# A minibinder for a pentatricopeptide repeat-containing protein

The target is a pentatricopeptide repeat-containing protein from Mesangiospermae.

Target sequence: MGFLWEDDGCRCSPNTQPCMFLIKLFKRNEKVEMALQLWNDMVEKGFGSYILVSDVLFDLLCDMGKLVEAEKCFLQMVEKGQKPSNVSFRRIKVLMELAKKHDAIQNLSEKMAIFGSSIRAPESMDEKECSNSAS

Starting binder sequence: QNDDDDDDDDDDEESAQYIKFSDELLDLIDELLEKGVSAKEAKRVLLERYQRWADENGGDEYYDHIRDIFRLIFRYIPELFQ

Modelled complex:
Amino acid sequence: MGFLWEDDGCRCSPNTQPCMFLIKLFKRNEKVEMALQLWNDMVEKGFGSYILVSDVLFDLLCDMGKLVEAEKCFLQMVEKGQKPSNVSFRRIKVLMELAKKHDAIQNLSEKMAIFGSSIRAPESMDEKECSNSAS
Amino acid sequence: QNDDDDDDDDDDEESAQYIKFSDELLDLIDELLEKGVSAKEAKRVLLERYQRWADENGGDEYYDHIRDIFRLIFRYIPELFQ
Repeated sequence: MGFLWEDDGCRCSPNTQPCMFLIKLFKRNEKVEMALQLWNDMVEKGFGSYILVSDVLFDLLCDMGKLVEAEKCFLQMVEKGQKPSNVSFRRIKVLMELAKKHDAIQNLSEKMAIFGSSIRAPESMDEKECSNSAS
Repeated sequence: QNDDDDDDDDDDEESAQYIKFSDELLDLIDELLEKGVSAKEAKRVLLERYQRWADENGGDEYYDHIRDIFRLIFRYIPELFQ
């Protein structure tokens, strides 16, 4: 009767839907730090659906002008081998263009291209010398 | 081939019921925040809402998702409602 609310039982990771509920709640109420706290928990525990939550998080961060935080969370996803959605990428680029952060835009763009190119056939860009750091 | 890869973006009617309840719950929490209620009062109201949902739905249909929502809400209530 009540310990359910104490948290921290030996519980498995939550499903996507409860986390989507929370991130929407935090976005509606502009609770950036709480959203980031939820996000870090999800990424660290490897919830299988934190990718969907990321769209809401990036929307919140962009709405609030949180450039540094958006970049950090984006890079966290890439580091974990998860590709951020194209929608989130575009929203972050808009924020970075507004702040004139062209270095950051280039860095994120390169990471998106490298991450996505490992399997797919190249369409228009073919910069293997550039991606090879041995030169 | 068969559609065994139910990525289940849409869980039929269960998704519709869940979406409706979650939207109502978001609206309730927004109302509590707008009224400026204490964390203790918010927890009381939200716990009562959970118990009512369980009574109306037999307690088992969406229990895992709804219970997890409330567990997470209650973890964040002190910070959210100050």

All structures and binding outcomes described here are computational predictions, not measurements.

## Trial 1: aspartate 30 to threonine, arginine 75 to isoleucine

With Thr30 and Ile75, the binder outperforms the starting design in silico and becomes the running best. Thr30, on the binder's first helix, trades a salt bridge with target Arg28 for packing and keeps the hydrogen bond to target Asn29. On the third helix, Arg75 only grazed target Asp41, whereas Ile75 lies against target Phe3 and Leu4. Either mutation could supply the gain, and both are carried forward.

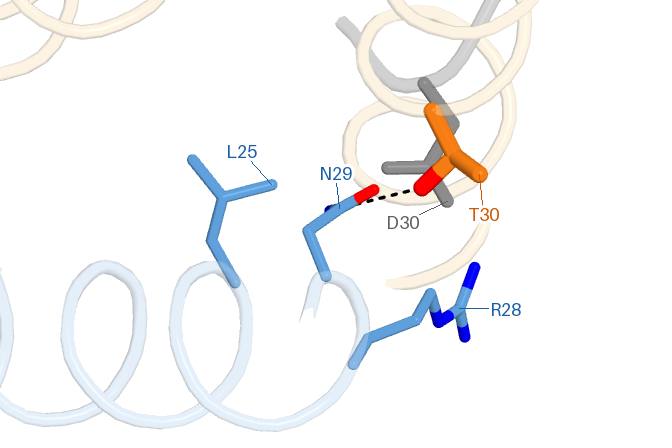
Aspartate 30 (gray, old) to threonine (orange, new), with target Leu25, Arg28 and Asn29 in blue. Throughout, dashed lines are the polar contacts of just the one model drawn; the text counts only contacts that most of the models share.

## Trial 2: isoleucine 75 to lysine, glutamate 79 to lysine

Lysines at 75 and 79 leave predicted binding about the same, and the running best stands. Lys75 gives up the packing with target Phe3 and Leu4 and only brushes target Glu6. Lys79 rests on target Met34 as glutamate did. The greasy contact at 75 thus appears dispensable, and position 79 seems to accept either charge.

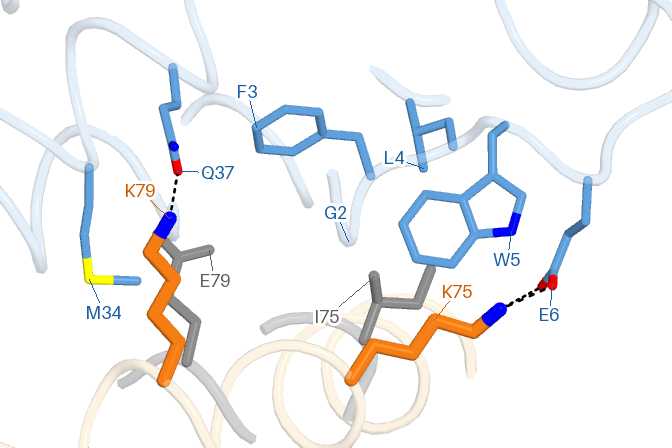
Isoleucine 75 and glutamate 79 to lysine, with target residues including Phe3, Leu4, Glu6 and Met34.

## Trial 3: aspartate 27 to glutamate, isoleucine 75 to leucine

The calculation is indifferent to Glu27 with Leu75, and neither is kept. Glutamate, one methylene longer than aspartate, preserves the salt bridge with target Arg28. Leu75 finds no lasting partner on the target, a further sign that packing from this position matters little.

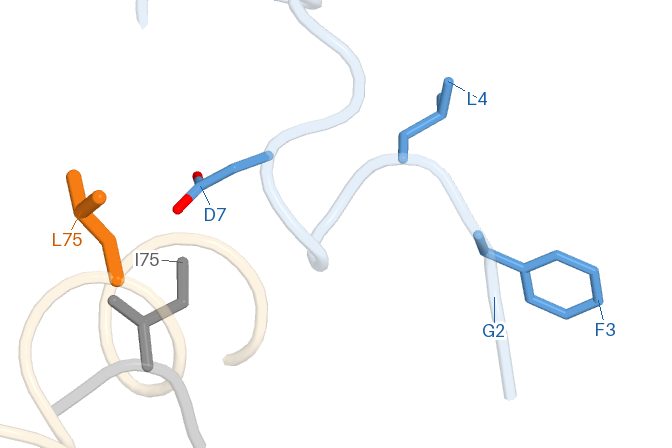
Isoleucine 75 to leucine, with target Gly2, Phe3, Leu4 and Asp7.

## Trial 4: threonine 30 to glutamate, histidine 65 to tyrosine

Together, Glu30 and Tyr65 are predicted to weaken binding and are dropped. Glu30 forms a salt bridge with target Arg28 but loses threonine's packing there and its hydrogen bond to target Asn29. Tyr65, on the third helix, leans on target Gln17, which histidine scarcely reached. An ion pair may be a poor exchange for threonine's close fit, although the tyrosine could share the blame.

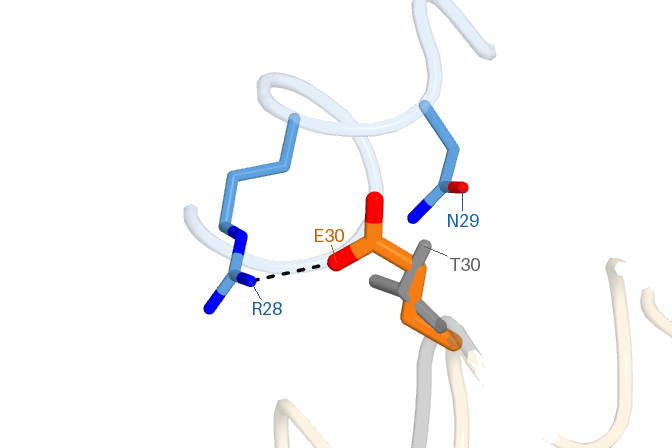
Threonine 30 to glutamate, beside target Arg28 and Asn29.

## Trial 5: leucine 26 to phenylalanine, leucine 80 to arginine

The binder carrying Phe26 and Arg80 underperforms the running best in silico. Its new ring meets the same target residues as leucine did: Phe21, Lys24, Leu25 and Arg28. Arg80 largely abandons the packing that Leu80 made with target Lys31 and Met34. The binder shifts, and its Ile73 parts from target Phe21. Extra bulk at 26 and a charge at the nonpolar contact of 80 are both plausible causes.

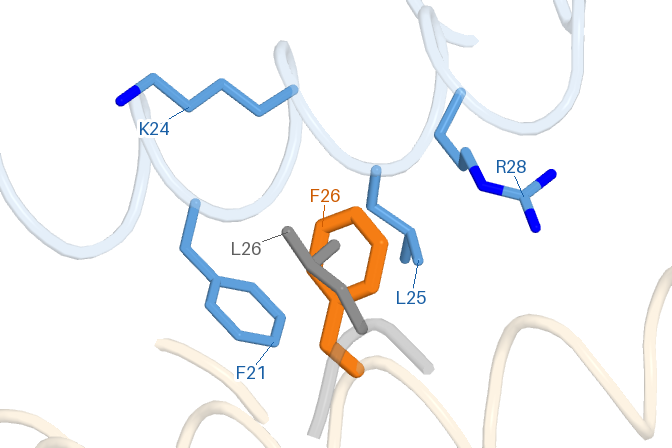
Leucine 26 to phenylalanine, facing target Phe21, Lys24, Leu25 and Arg28.

## Trial 6: isoleucine 29 to leucine, leucine 33 to aspartate

The pairing of Leu29 and Asp33 is strongly disfavored by the calculation. Leu29 retains isoleucine's contacts with target Phe21 and Leu25. Asp33 still touches target Asn29 and adds a salt bridge with target Lys31, so the contacts do not readily explain the size of the loss. Stripping water from a carboxylate may cost more than the bridge returns, or the altered branching at 29 may fit less well.

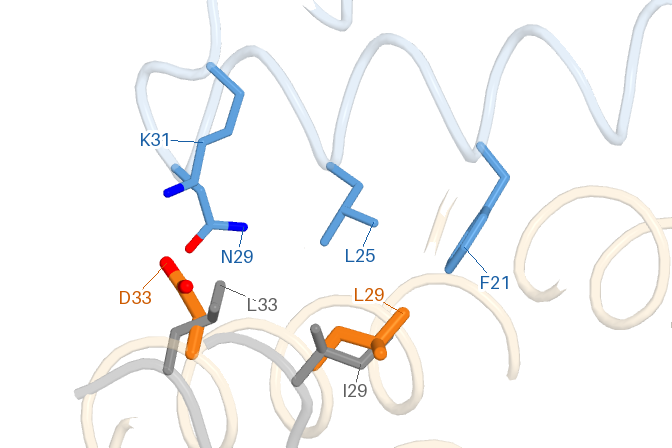
Isoleucine 29 to leucine and leucine 33 to aspartate, with target Phe21, Leu25, Asn29 and Lys31.

## Trial 7: leucine 26 to serine

Serine at 26 is predicted to strengthen binding, and it joins Thr30 and Ile75 in the running best. Leucine spread across target Phe21, Lys24, Leu25 and Arg28. Serine keeps only the Phe21 packing but makes a hydrogen bond to Arg28.

Other binder residues gain too: Thr30 now also hydrogen-bonds to target Arg28, Leu33 reaches target Lys31, and His65 bonds to target Gln17, while Tyr18 loses a bond to that glutamine. A small hydroxyl side chain probably gives the arginine a polar partner while letting the helix settle closer.

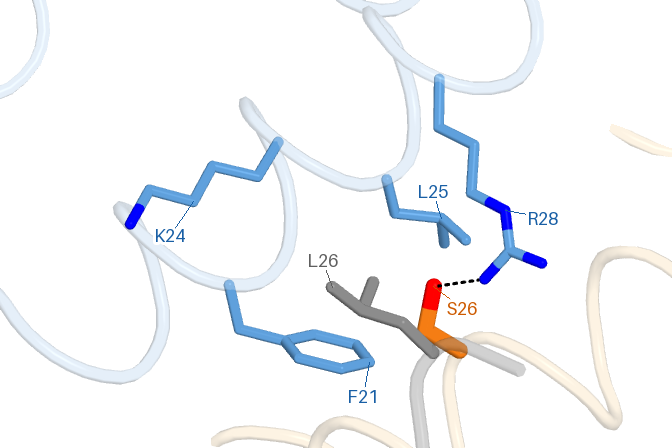
Leucine 26 to serine, among target Phe21, Lys24, Leu25 and Arg28.

## Trial 8: threonine 30 to valine, leucine 72 to valine

With valines at 30 and 72, the design underperforms the new running best in silico by a wide margin. Valine resembles threonine in shape but has no hydroxyl, and the hydrogen bonds to target Arg28 and Asn29 disappear. Val72 stays against target Pro18 and Leu22 while exchanging target Cys19 for Pro14. The missing hydroxyl is an attractive explanation, though the shorter side chain at 72 may also count.

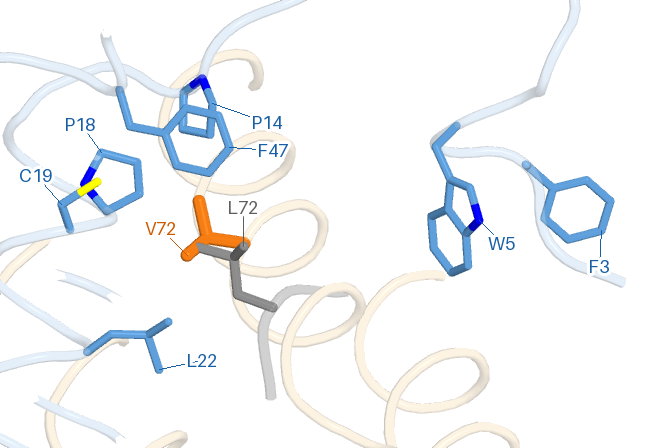
Leucine 72 to valine, with target residues including Pro14, Pro18, Cys19 and Leu22.

## Trial 9: serine 22 to alanine

Alanine at 22 makes no appreciable difference to predicted binding, so serine stays. Both side chains sit against the ring of target Phe21. The contact probably depends on the small carbon stub they share, with the hydroxyl adding little.

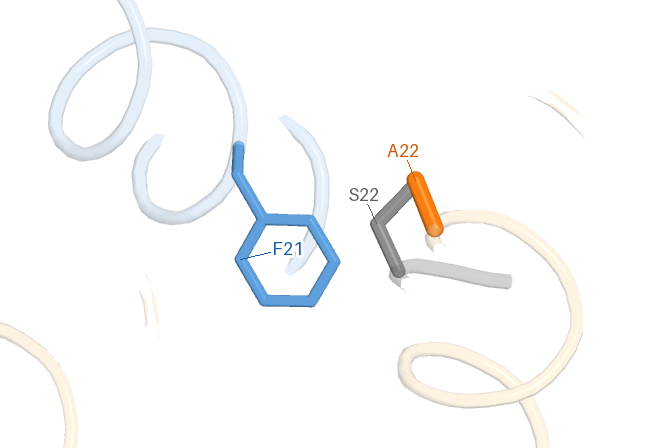
Serine 22 to alanine, next to target Phe21.

## Trial 10: isoleucine 69 to valine, arginine 71 to glutamine

Val69 and Gln71 leave the design level with the running best in silico and are not adopted. Valine, though a carbon smaller, still reaches target Pro18 and Phe21. Position 71 only skims target Trp5 with either side chain. The pair is presumably tolerated because one mutation preserves a branched hydrophobic contact and the other is peripheral.

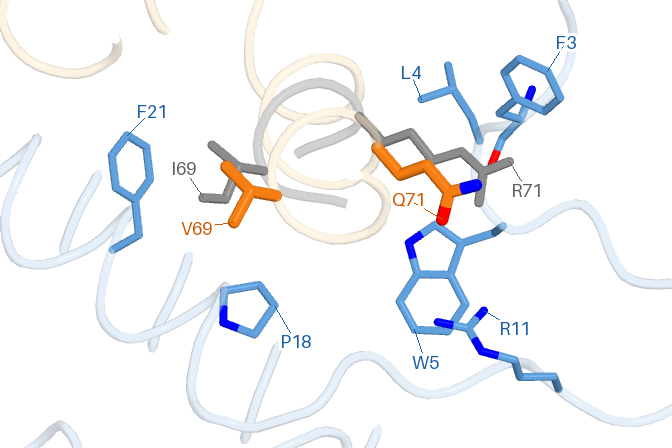
Isoleucine 69 to valine and arginine 71 to glutamine, with target residues including Trp5, Pro18 and Phe21.

## Trial 11: leucine 33 to lysine

On its own, lysine at 33 is predicted to weaken binding sharply. Leucine nestled against target Asn29 and Lys31. Lysine loses that packing and brings a positive charge near that of Lys31, while binder Thr30 stops packing against Asn29. Repulsion probably compounds the loss of a well-fitting nonpolar side chain.

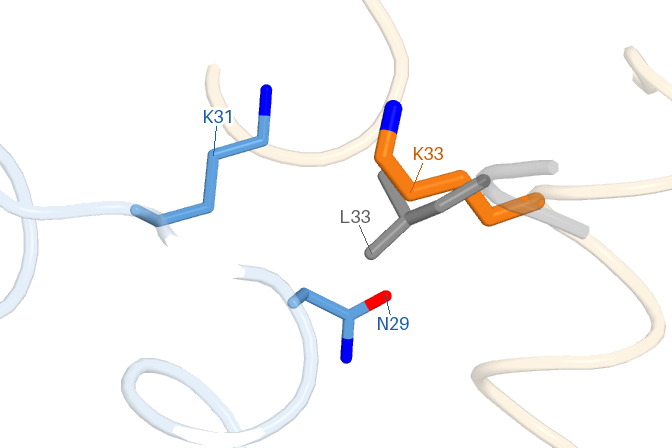
Leucine 33 to lysine, near target Asn29 and Lys31.

## Trial 12: leucine 80 to serine

The calculation disfavors serine at 80. Leucine filled the space beside target Phe26, Lys31 and Met34, whereas serine makes only glancing contact with the latter two. Binder Tyr76 and Glu79 also lose their packing with target Leu22 and Met34, respectively. Together with the arginine of trial 5, this suggests that the end of the third helix needs a sizeable nonpolar anchor.

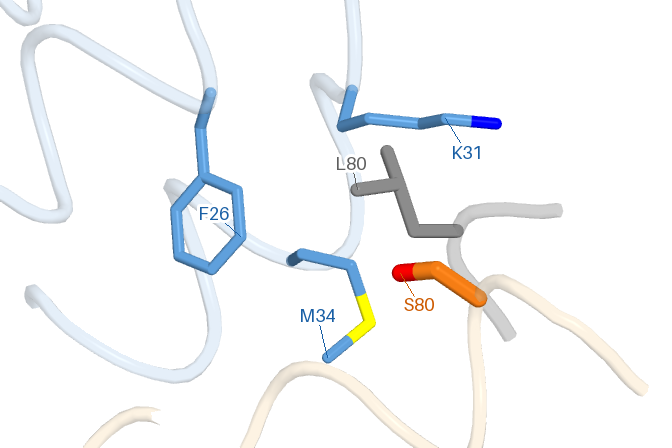
Leucine 80 to serine, with target Phe26, Lys31 and Met34.

## Trial 13: serine 26 to leucine, leucine 72 to methionine

Restoring Leu26 alongside Met72 gives a design that underperforms in silico. Leu26 again covers target Lys24 and Leu25, but the hydrogen bonds from binder positions 26 and 30 to target Arg28 vanish. Met72 holds target Leu22 and lets go of target Pro18 and Cys19. Undoing the gain of trial 7 could account for the result, so methionine's own cost is uncertain.

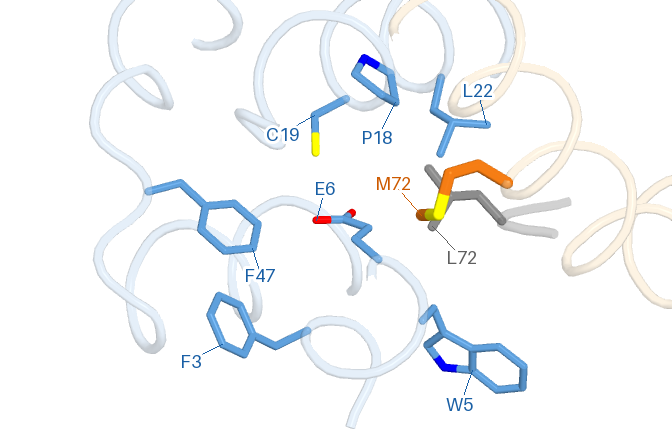
Leucine 72 to methionine, with target residues including Pro18, Cys19 and Leu22.

## Trial 14: leucine 33 to valine

Predicted binding weakens with valine at 33. The shorter side chain hardly reaches target Asn29 and Lys31, where leucine packed. Being hydrophobic is apparently insufficient without the necessary length. The penalty is milder than for lysine, consistent with valine losing contact but adding no repulsion.

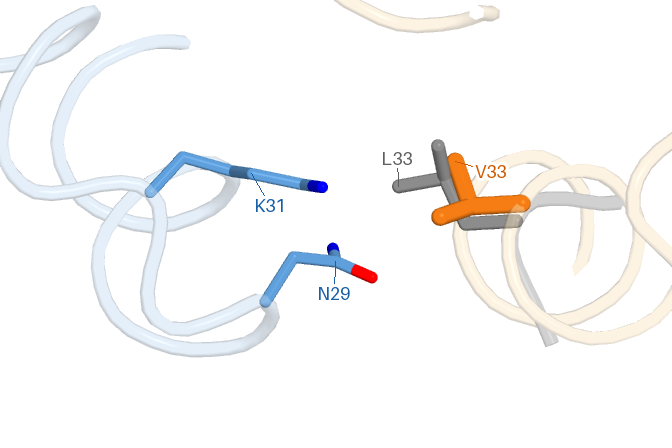
Leucine 33 to valine, with the old binder laid onto the new pose beside target Asn29 and Lys31.

## Trial 15: serine 26 to tryptophan

Tryptophan at 26 is heavily disfavored by the calculation. Its indole spans target Phe21, Lys24, Leu25 and Arg28, but the binder moves. Target Arg28 loses its hydrogen bonds from binder positions 26 and 30 and its salt bridge with binder Asp27, and binder Ile29 comes off target Phe21. In line with the leucine and phenylalanine variants, bulk here seems to win local contact at the expense of the surrounding interface.

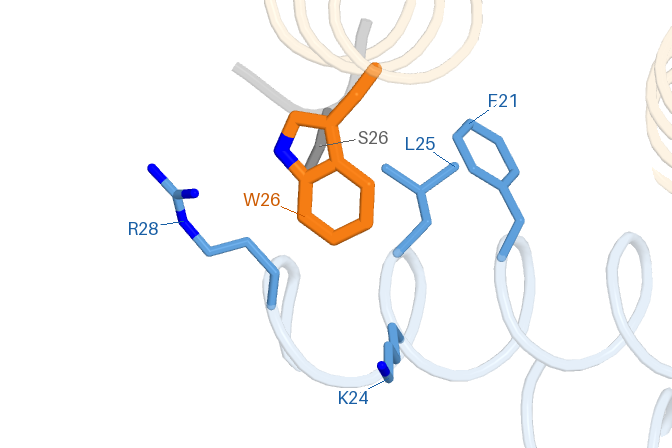
Serine 26 to tryptophan, with target Phe21, Lys24, Leu25 and Arg28.

## Trial 16: threonine 30 to aspartate, histidine 65 to threonine

The combination of Asp30 and Thr65 underperforms the running best in silico. Aspartate recovers its salt bridge with target Arg28 but leaves target Asn29, and binder Asp27 loses its own bridge, perhaps because the two carboxylates compete. Thr65 touches target Gln17 without histidine's hydrogen bond. The result agrees with a preference for threonine at 30 but does not isolate it.

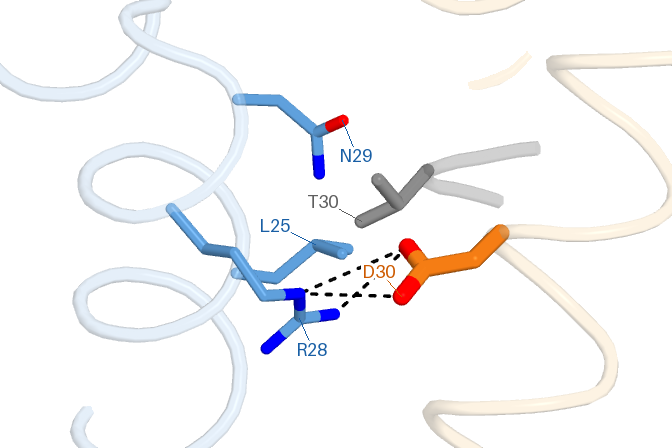
Threonine 30 to aspartate, beside target Leu25, Arg28 and Asn29.

## Trial 17: serine 22 to proline, leucine 25 to arginine

Introducing Pro22 and Arg25 is predicted to weaken binding greatly. Binder Ser22 and Leu25 both lay against target Phe21, but the variant cannot be placed reliably on the target, so its contacts are unknown. Proline may disrupt the first helix, and arginine puts a charge where a hydrophobic side chain sat. Either might suffice.

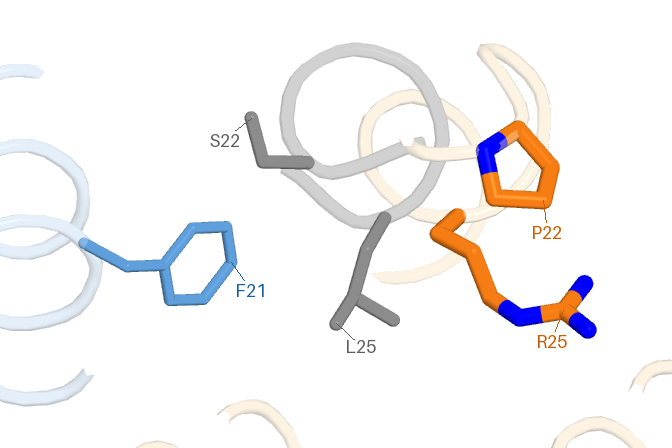
Serine 22 to proline and leucine 25 to arginine, laid onto the earlier design's pose beside target Phe21.

## Trial 18: glutamate 79 to threonine

Threonine at 79 is neither favored nor disfavored by the calculation, and glutamate stays. It contacts target Met34 as glutamate and lysine do, suggesting that charge matters little here. Binder His65 loses its contacts with target Gln17 at no evident cost.

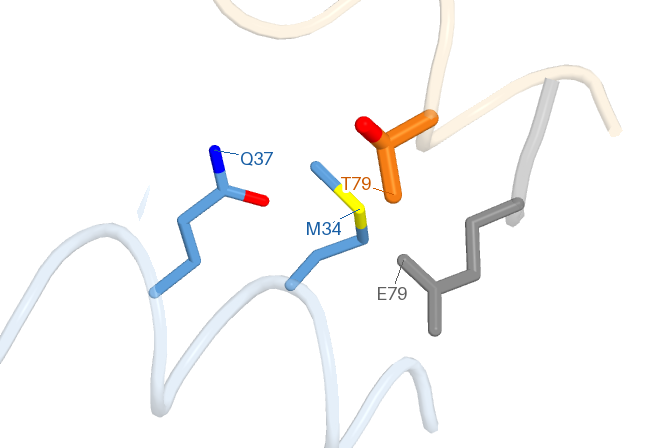
Glutamate 79 to threonine, with target Met34 and Gln37.

## The final design: aspartate 30 to threonine, arginine 75 to isoleucine, leucine 26 to serine

The overall best is the design from trial 7. It far outperforms the starting binder in silico, and its interface is predicted with confidence.

Final binder sequence: QNDDDDDDDDDDEESAQYIKFSDELSDLITELLEKGVSAKEAKRVLLERYQRWADENGGDEYYDHIRDIFRLIFIYIPELFQ

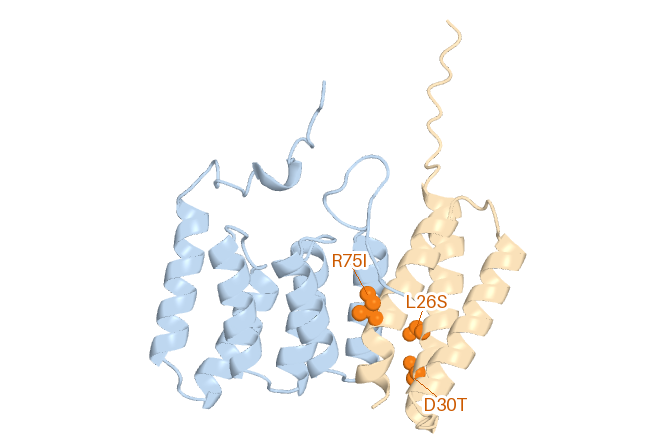
The final complex, with the target pale blue, the binder pale orange and the mutated side chains Ser26, Thr30 and Ile75 as orange spheres.

## What this target wants from a binder

The predictions favor two helices sharing a hydrophobic face. Binder Ser22, Leu25, Ile29, Ile69 and Ile73 gather around target Phe21, and binder Leu72 covers target Pro18, Cys19 and Leu22. Binder Tyr76, never varied, extends this face to target Phe26, Met34 and Leu38 and hydrogen-bonds to target Asp41. Single mutations support leucine at binder positions 33 and 80, where nonpolar reach appears to matter.

Around target Arg28 and Asn29, the calculation prefers small polar side chains: serine at 26, an acid at 27 and threonine at 30. The evidence is direct for serine, whereas 27 and 30 were only changed alongside other positions. There is room for variation at 71, 75 and 79, and for alanine at 22 or valine at 69.

The predictions argue against bulk at 26, short or charged side chains at 33 and 80, and proline at 22 combined with arginine at 25. An added salt bridge or a larger side chain does not by itself improve predicted binding, and the favored designs tend to preserve the contacts of neighboring residues.